The binder, a nanobody, covered a patch of an archaeal thioredoxin-like fold domain-containing protein where a helix lies beside several strands and a short loop. This surface mixes nonpolar side chains with glutamines and a few charged residues.

Target sequence: MTIYLEVITSPNCPHSPRAVRLAQNVLKEMHGVAFQEVSMITSQGMQIAQAYGVNATPAIVLNGRISFVGVPAKKVLQKMLDEELKKETEKNSYFF

Starting nanobody: EVQLVESGGGLVQAGGSLRLSCVASGIDIEFSILAWYRQPPGNERDWVATILPRRAVYADSVKGRFTVSRDNAKNTLYLQMNSLEPEDTATYYCWDFRSDIWGQGTLVTVSS

Folding the sequences together gives this model.
């Protein structure tokens, strides 16, 4: 099972590249997480950001929910991902 | 490898309804960003609807008539099309944002 990490970015946001780099660095140490940048430079990225209700960038979306706005500390992001992975493992244990 | 396979297209009279299916493999549809596009004969591919884990957005031309949904157990995306018009005639494609993979398409023909 894979959880999905999305970072919503905008082209004029100086903190958006920091959030993307942080996510990439954290994922070097973790398994079971798929990562995608959703950039508001495209019309599809803008529509996706609006549908999530993103009001500021960068925004961290975890399995379809906004989990953090801004650039979290590395350990905070790691904890958020660990907790979501635990939920997916417990969910699947009931069906196996 | 991501695969998307559309089905459910066919001939329907104006005012009728049709449900299209897009069966996915290689992705978990529950948390995916997926879309329906359509290509009318002799025209460019147009956006129809996008589904996110908790929301959907629609093109103005289909709002109120089309509903996108998913069945997570079957890993399948649906497009329910009601009050069909001849202008809805097109090949309908599903698309996965993350992989940029398209299905093969399913043809919908709406006769007057």
């Amino acid at each position: 099972m894979t959880i999905y990490l999305e970072v919503i970015t905008s082209p004029n946001c100086p903190h958006s590249p920091r959030a993307v780099r942080l996510a990439q660095n954290v994922l070097k140490e973790m398994h079971g997480v798929a990562f995608q940048e959703v950039s508001m430079i495209t019309s599809q990225g803008m529509q996706i950001a609006q549908a999530y209700g993103v009001n500021a960038t960068p925004a961290i979306v975890l399995n379809g929910r906004i989990s953090f706005v801004g650039v979290p500390a590395k350990k905070v992001l790691q904890k958020m991902l660990d907790e979501e992975l635990k939920k997916e493992t417990e969910k699947n244990s009931y069906f196996f | 490898e991501v695969q998307l396979v559309e089905s459910g297209g066919g001939l329907v009279q104006a005012g009728g309804s049709l449900r299209l299916s897009c069966v996915a493999s290689g992705i978990d549809i529950e948390f995916s960003i997926l879309a329906w596009y359509r290509q009318p004969p002799g025209n460019e591919r147009d956006w129809v609807a996008t589904i996110l884990p908790r929301r959907a957005v629609y093109a103005d031309s289909v709002k109120g008539r089309f509903t996108v949904s998913r069945d997570n157990a079957k890993n399948t995306l649906y497009l329910q099309m009601n009050s069909l018009e001849p202008e809805d005639t097109a090949t309908y494609y599903c698309w996965d944002f993350r992989s940029d993979i398209w299905g093969q398409g399913t043809l919908v023909t709406v006769s007057s």

Residues are numbered sequentially along each chain, not by an antibody scheme. All structures and effects on binding described here came from computation, not experiment.

At the start, the binder's CDR1 loop set Phe31 against target Tyr4 and Asn63, and Ile33 against the helix residue Ile48. Leu52 and Val57 of CDR2 also lay on the helix, while Phe97 of CDR3 spanned helix and strand. Each trial applied a few swaps to the current lead, the best design so far.

## Trial 1: F31Y, V57T

Together, F31Y and V57T were predicted to be harmless but no help. Tyr31 kept the ring's packing against target Tyr4 and Asn63 and added hydrogen bonds to Glu88 and Lys91. Thr57, like valine, rested on target Ala51. The new bonds may have earned little because exposed polar groups already bond well with water. Neither swap was kept.

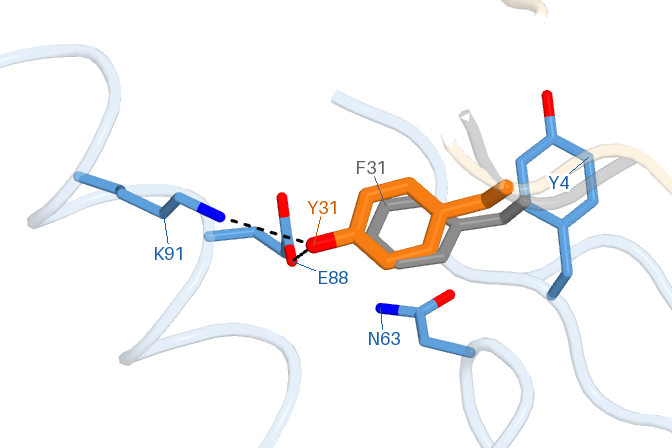
F31Y near target Tyr4, Asn63, Glu88 and Lys91, with the old side chain gray, the new one orange and target residues blue. These views use one predicted model apiece and draw its polar contacts as dashes; the description keeps to bonds found in a majority of the models.

## Trial 2: D28S, I33V, V57A

Predicted binding was weaker with D28S, I33V and V57A. Asp28 had only grazed target Tyr4, whereas Ile33 and Val57 had leaned on target Ile48 and Ala51, respectively. Trimming both nonpolar side chains may have loosened the fit on the helix, but the variant could not be placed reliably.

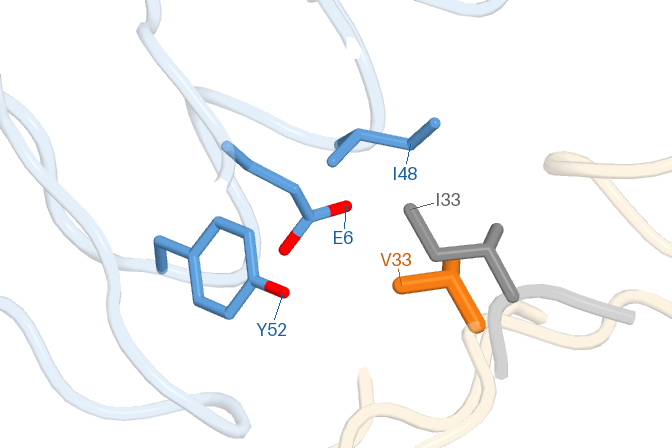
I33V beside target Glu6, Ile48 and Tyr52.

## Trial 3: I33V, R54G, F97G

Combining I33V, R54G and F97G was predicted to be harmful. Phe97 had covered target Gln36, Val38 and Ile48, which glycine has no side chain to do. Any relief from removing Arg54, close to the target's likewise positive Arg65, apparently did not compensate, although no dependable model was available to check.

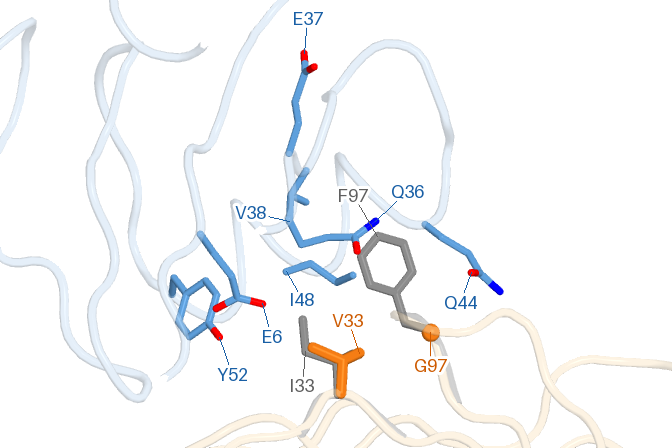
F97G and I33V overlaid on the lead's pose, near target Gln36, Val38 and Ile48.

## Trial 4: F31Y, R55G

F31Y with R55G left predicted binding about the same. Tyr31 again hydrogen-bonded to target Glu88 and Lys91. In CDR2, Gly55 gave up arginine's packing and backbone hydrogen bond at target Ala51, while binder Val57 gained contact with target Gln47. Either these changes cancelled or each mattered little. The starting design remained the current lead.

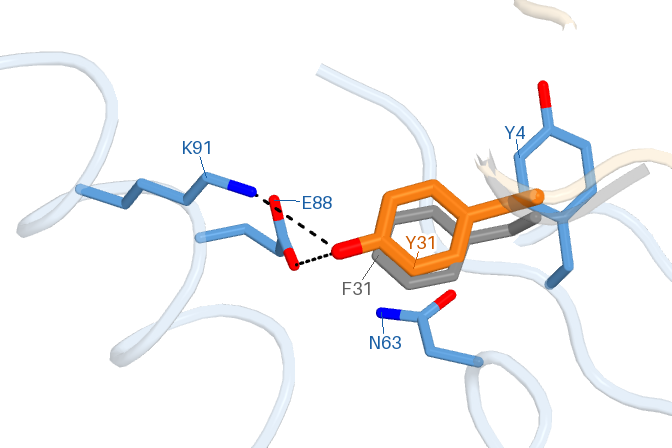
F31Y among target Tyr4, Asn63, Glu88 and Lys91.

## Trial 5: F31N, R55K, F97M

The swaps F31N, R55K and F97M weakened predicted binding. Lysine preserved the charge at position 55, but the binder lost the rings that had met target Tyr4 and Val38. Those broad nonpolar faces may have been missed, though the new contacts were too uncertain to read.

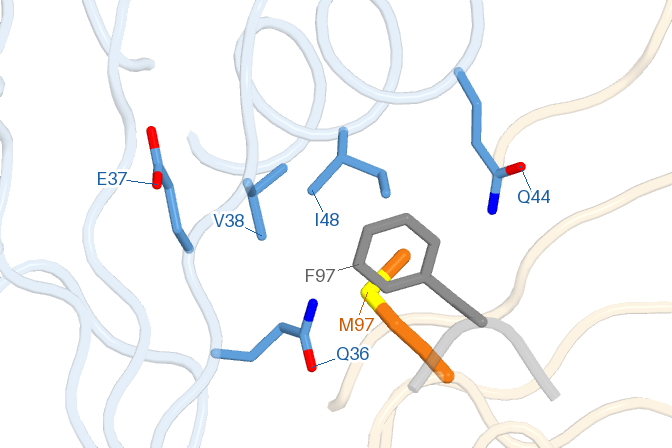
F97M near target Gln36, Val38 and Ile48.

## Trial 6: I33V, P53V

I33V paired with P53V was predicted to be harmful, and no clear binding arrangement emerged. Ile33 had reached target Ile48, and Pro53 had sat against Gly64 in the target's loop. A shorter reach at 33 or the loss of proline's stiffening of CDR2 could have been responsible.

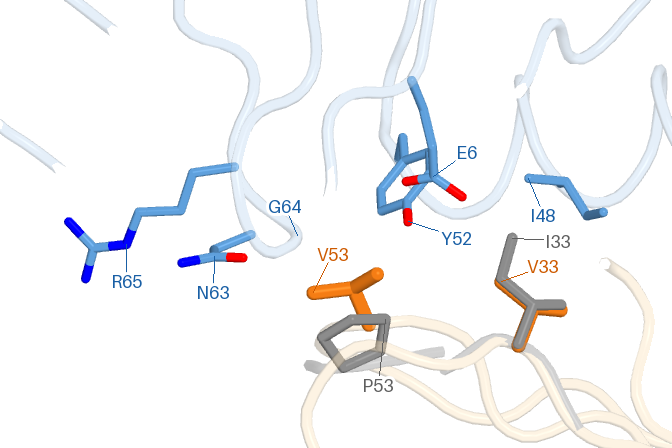
I33V and P53V overlaid on the lead's pose, near target Ile48, Tyr52 and Gly64.

## Trial 7: R55S, F97G, R98K

With R55S, F97G and R98K, predicted binding was weaker. The swaps shortened side chains that had touched target Ala51 and Tyr4 and removed the Phe97 ring. The variant's placement was unresolved, but losing Arg55 had been tolerated in trial 4, which casts more suspicion on the CDR3 swaps.

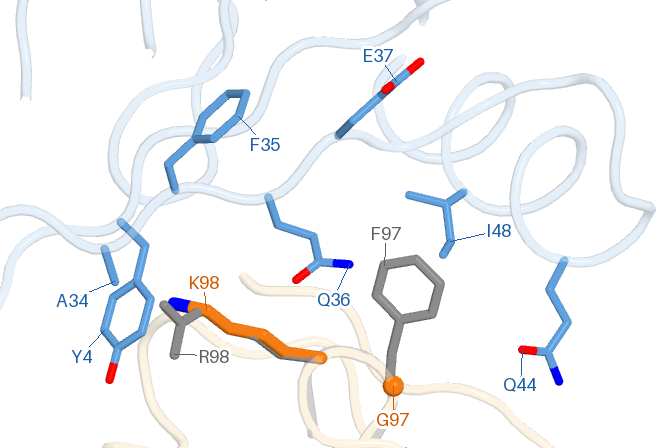
F97G and R98K overlaid on the lead's pose, near target Tyr4, Gln36 and Ile48.

## Trial 8: D28W, E30D, F97M

D28W, E30D and F97M were jointly predicted to be harmful. In CDR1, Asp28 and Glu30 had merely brushed target Tyr4 and Lys91. Flexible methionine may have replaced the flat Phe97 poorly, but without a trustworthy pose, trouble from the bulky tryptophan could not be excluded.

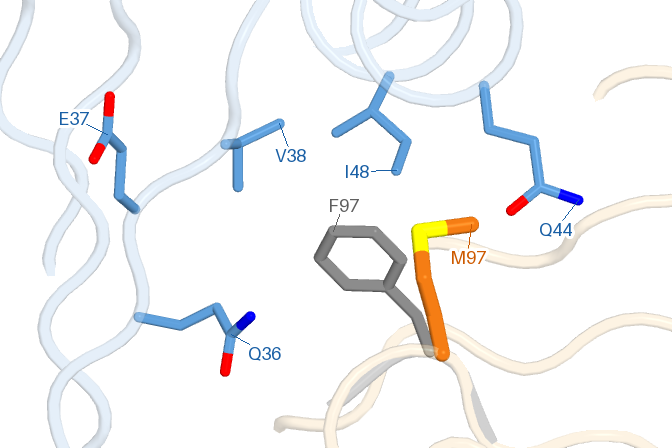
F97M overlaid on the lead's pose, near target Gln36, Val38 and Ile48.

## Trial 9: L52V, V57T

Predicted binding was far stronger with L52V and V57T. The smaller Val52 kept target Ala51 and Tyr52 but let go of Ile48. Thr57 extended beyond target Ala51 to Gln47 and Gln50, polar neighbors suited to its hydroxyl. Binder Thr50 now met target Gln47 and Ile48, and binder Ile33 reached target Glu6.

A shorter residue at 52 may have let CDR2 settle more closely along the helix. V57T had brought no gain alongside F31Y in trial 1, so L52V or the pairing probably mattered. This variant became the current lead.

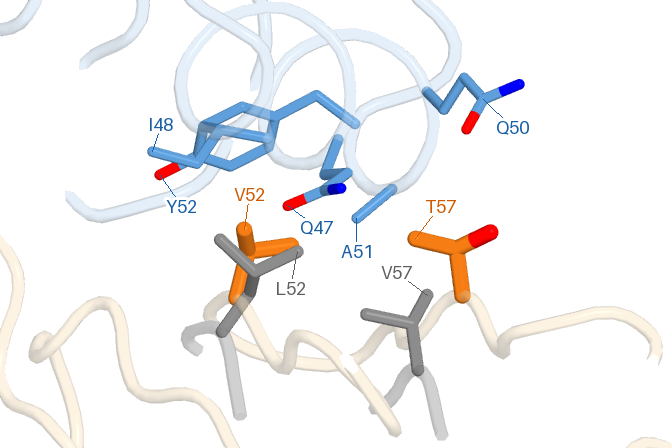
L52V and V57T against target Gln47, Ile48, Gln50, Ala51 and Tyr52.

## Trial 10: F31S, A56E, F97N

F31S, A56E and F97N were predicted to be very harmful together. Ser31 retained target Tyr4 but lost Asn63, Glu56 found no stable partner, and Asn97 hydrogen-bonded to target Gln36 but lost Val38. CDR2 also shed contacts with target Ala51, Tyr52 and Asn63. Small polar side chains seemed poor substitutes for the rings.

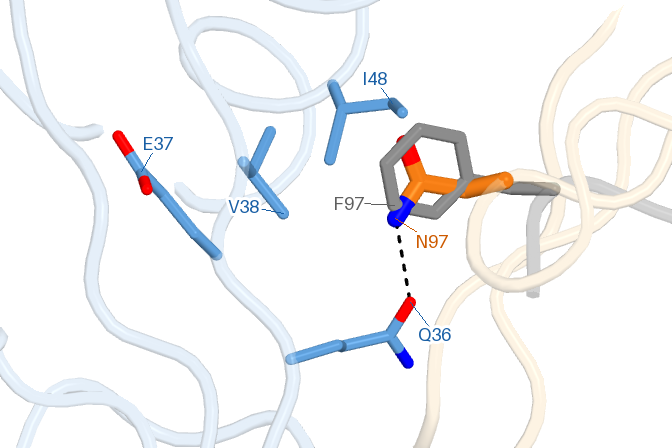
F97N near target Gln36, Val38 and Ile48.

## Trial 11: F31V, V52P, P53R

After F31V, V52P and P53R, predicted binding was much weaker. The ring against target Tyr4 was gone, and shifting the proline may have reshaped CDR2 where it had hugged target Tyr52 and Gly64. The modelled complex was too uncertain to confirm this.

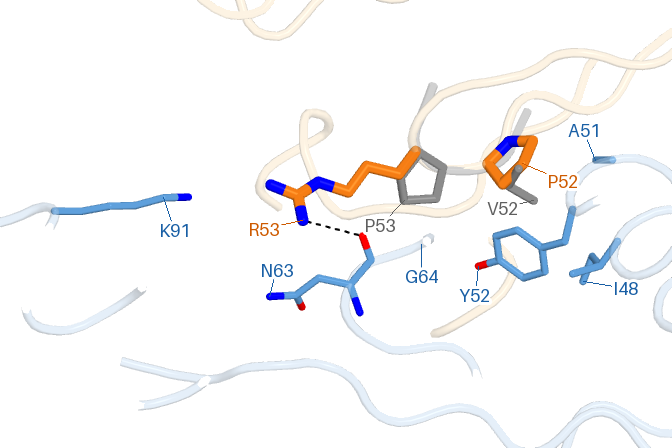
P53R and V52P near target Ala51, Tyr52 and Gly64.

## Trial 12: I33N, W95Y, R98K

The combination of I33N, W95Y and R98K was predicted to be strongly harmful. In the current lead, Ile33 touched target Glu6 and Ile48, Trp95 lay on target Gln44, and Arg98 formed a salt bridge with Glu6. Polar asparagine beside nonpolar Ile48 was a plausible cost, as was lysine's shorter reach, but the new contacts could not be established.

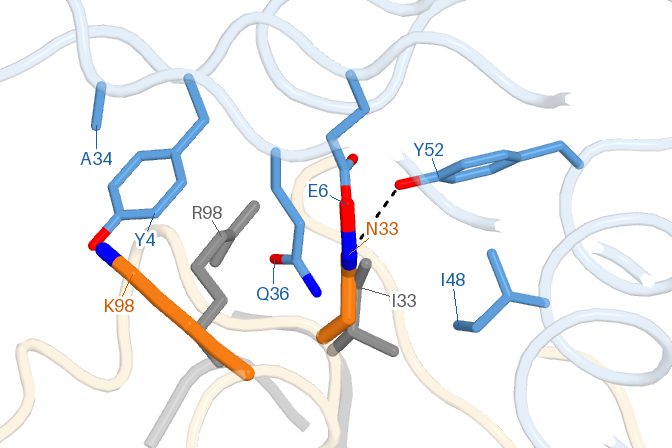
I33N and R98K near target Tyr4, Glu6 and Ile48.

## Trial 13: V52P, T57V

V52P and T57V made predicted binding far weaker. Pro52 still touched target Ala51 and Tyr52, but Val57 lost target Gln47. Binder Ile33 traded target Glu6 for Tyr52, binder Pro53 left Tyr52, and binder Arg54 lost its hydrogen bond to the target's Gly64 backbone. Proline's constrained backbone, the missing hydroxyl, or both may have shifted the loop.

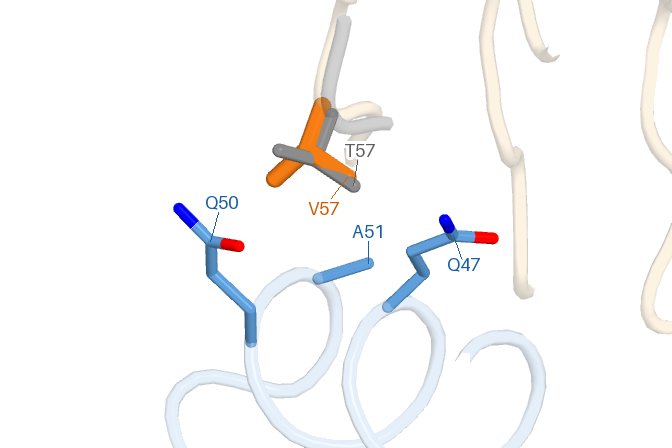
T57V beside target Gln47, Gln50 and Ala51.

## Trial 14: V52E, R54N

Predicted binding was much weaker with V52E and R54N. Glutamate brought a charge to where valine had nestled against target Ala51 and Tyr52, probably a costly place to shed water. Replacing Arg54 also risked its hydrogen bonds to the target backbone at Asn63 and Gly64. No reliable structure distinguished these explanations.

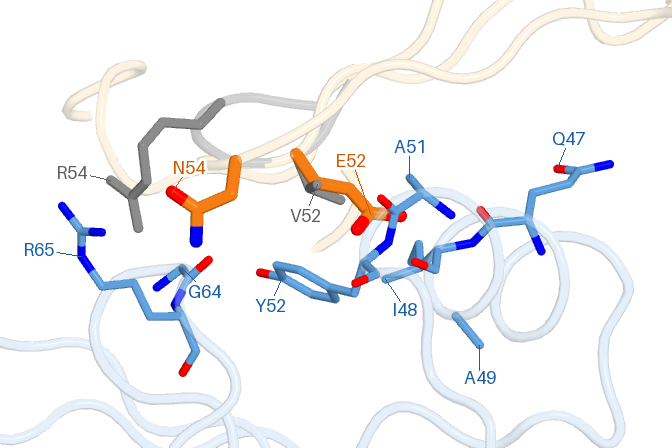
V52E and R54N overlaid on the lead's pose, near target Ala51, Tyr52 and Arg65.

## Trial 15: D28Y, F97N

D28Y with F97N was predicted to be harmful. Tyr28 made no lasting contact. Asn97 again bonded to target Gln36 and touched Ile48 while losing Val38, suggesting that a hydrogen bond did not repay the lost nonpolar packing.

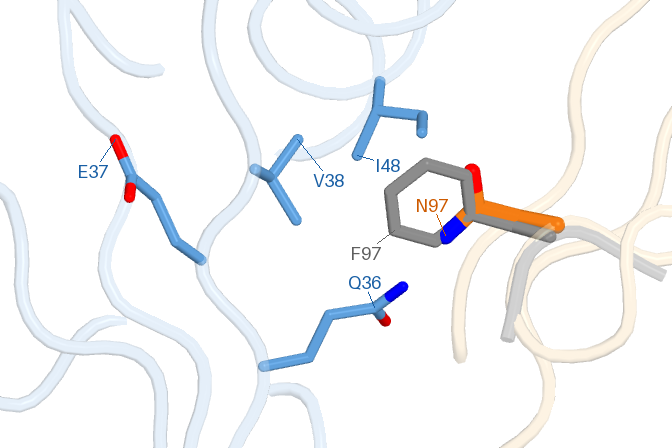
F97N beside target Gln36, Val38 and Ile48.

## Trial 16: F31Y, I33L, R55G

Together, F31Y, I33L and R55G were predicted to be helpful. Leu33 kept target Glu6 and Ile48 and added Tyr52, while binder Phe97 gained target Gln44. Tyr31 packed as phenylalanine had. Gly55 largely withdrew from the helix, and binder Arg54 lost its bond to target Gly64.

Since F31Y and R55G had made little difference in trial 4, leucine's different branching was the likeliest source of the gain, though that comparison used an earlier lead. All three swaps were carried into the current lead.

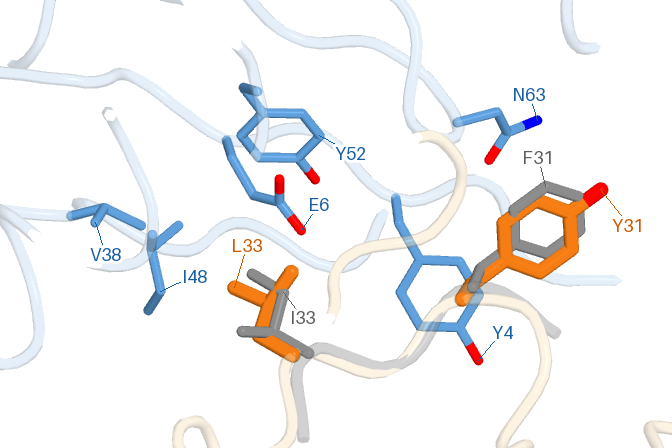
I33L and F31Y near target Tyr4, Glu6, Ile48, Tyr52 and Asn63.

## Trial 17: R54D, G55M

R54D and G55M gave weaker predicted binding. Asp54 replaced a like-charge pairing with a salt bridge to target Arg65, but lost the hydrogen bond to the Asn63 backbone. Met55 hardly reached target Ala51. Binder Trp47 lost its hydrogen bond to target Gln47, and binder Val52 and Thr57 lost packing on Ile48 and Gln47, respectively. The salt bridge may have come at the expense of the fit on the helix, and the swaps were dropped.

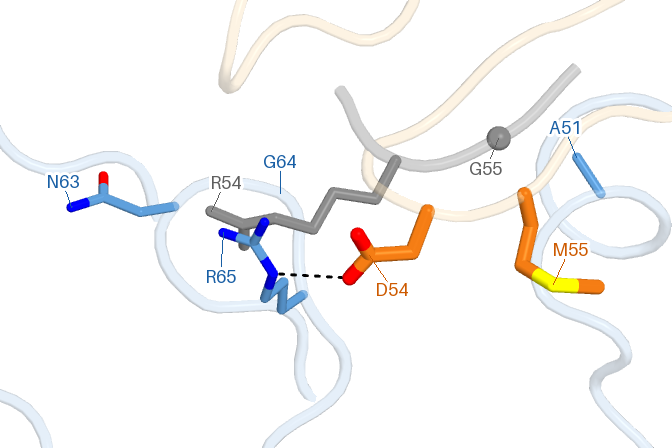
R54D and G55M near target Ala51, Asn63, Gly64 and Arg65.

## What the predictions favor

The best design came from trial 16. It carried F31Y, I33L, L52V, R55G and V57T, and its predicted binding was far stronger than the start's, with a confidently modelled interface.

Final nanobody: EVQLVESGGGLVQAGGSLRLSCVASGIDIEYSLLAWYRQPPGNERDWVATIVPRGATYADSVKGRFTVSRDNAKNTLYLQMNSLEPEDTATYYCWDFRSDIWGQGTLVTVSS

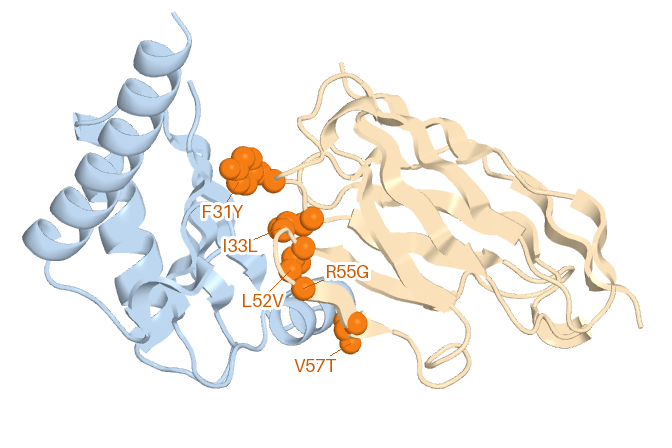
The final complex, with the target pale blue, the binder pale orange and side chains that differ from the start as orange spheres.

The predictions favor close packing along the target helix from Gln44 to Tyr52. On the binder, that means leucine at 33, compact nonpolar valine at 52 and threonine at 57 facing the glutamines, supported by Trp47, Thr50, Pro53 and Trp95. They also favor aromatic rings at 31, over target Tyr4 and Asn63, and at 97, over target Val38 and Ile48. Binder Arg98 pairs with target Glu6 and binder Arg54 bonds to the target's loop backbone, while position 55 can do without a side chain.

Because swaps came in groups, the warnings for single positions are inferences. The predictions argue against removing either ring, shrinking residue 33, putting proline or a charge at 52, replacing Pro53 or Arg54, and giving up packing for an isolated hydrogen bond or salt bridge.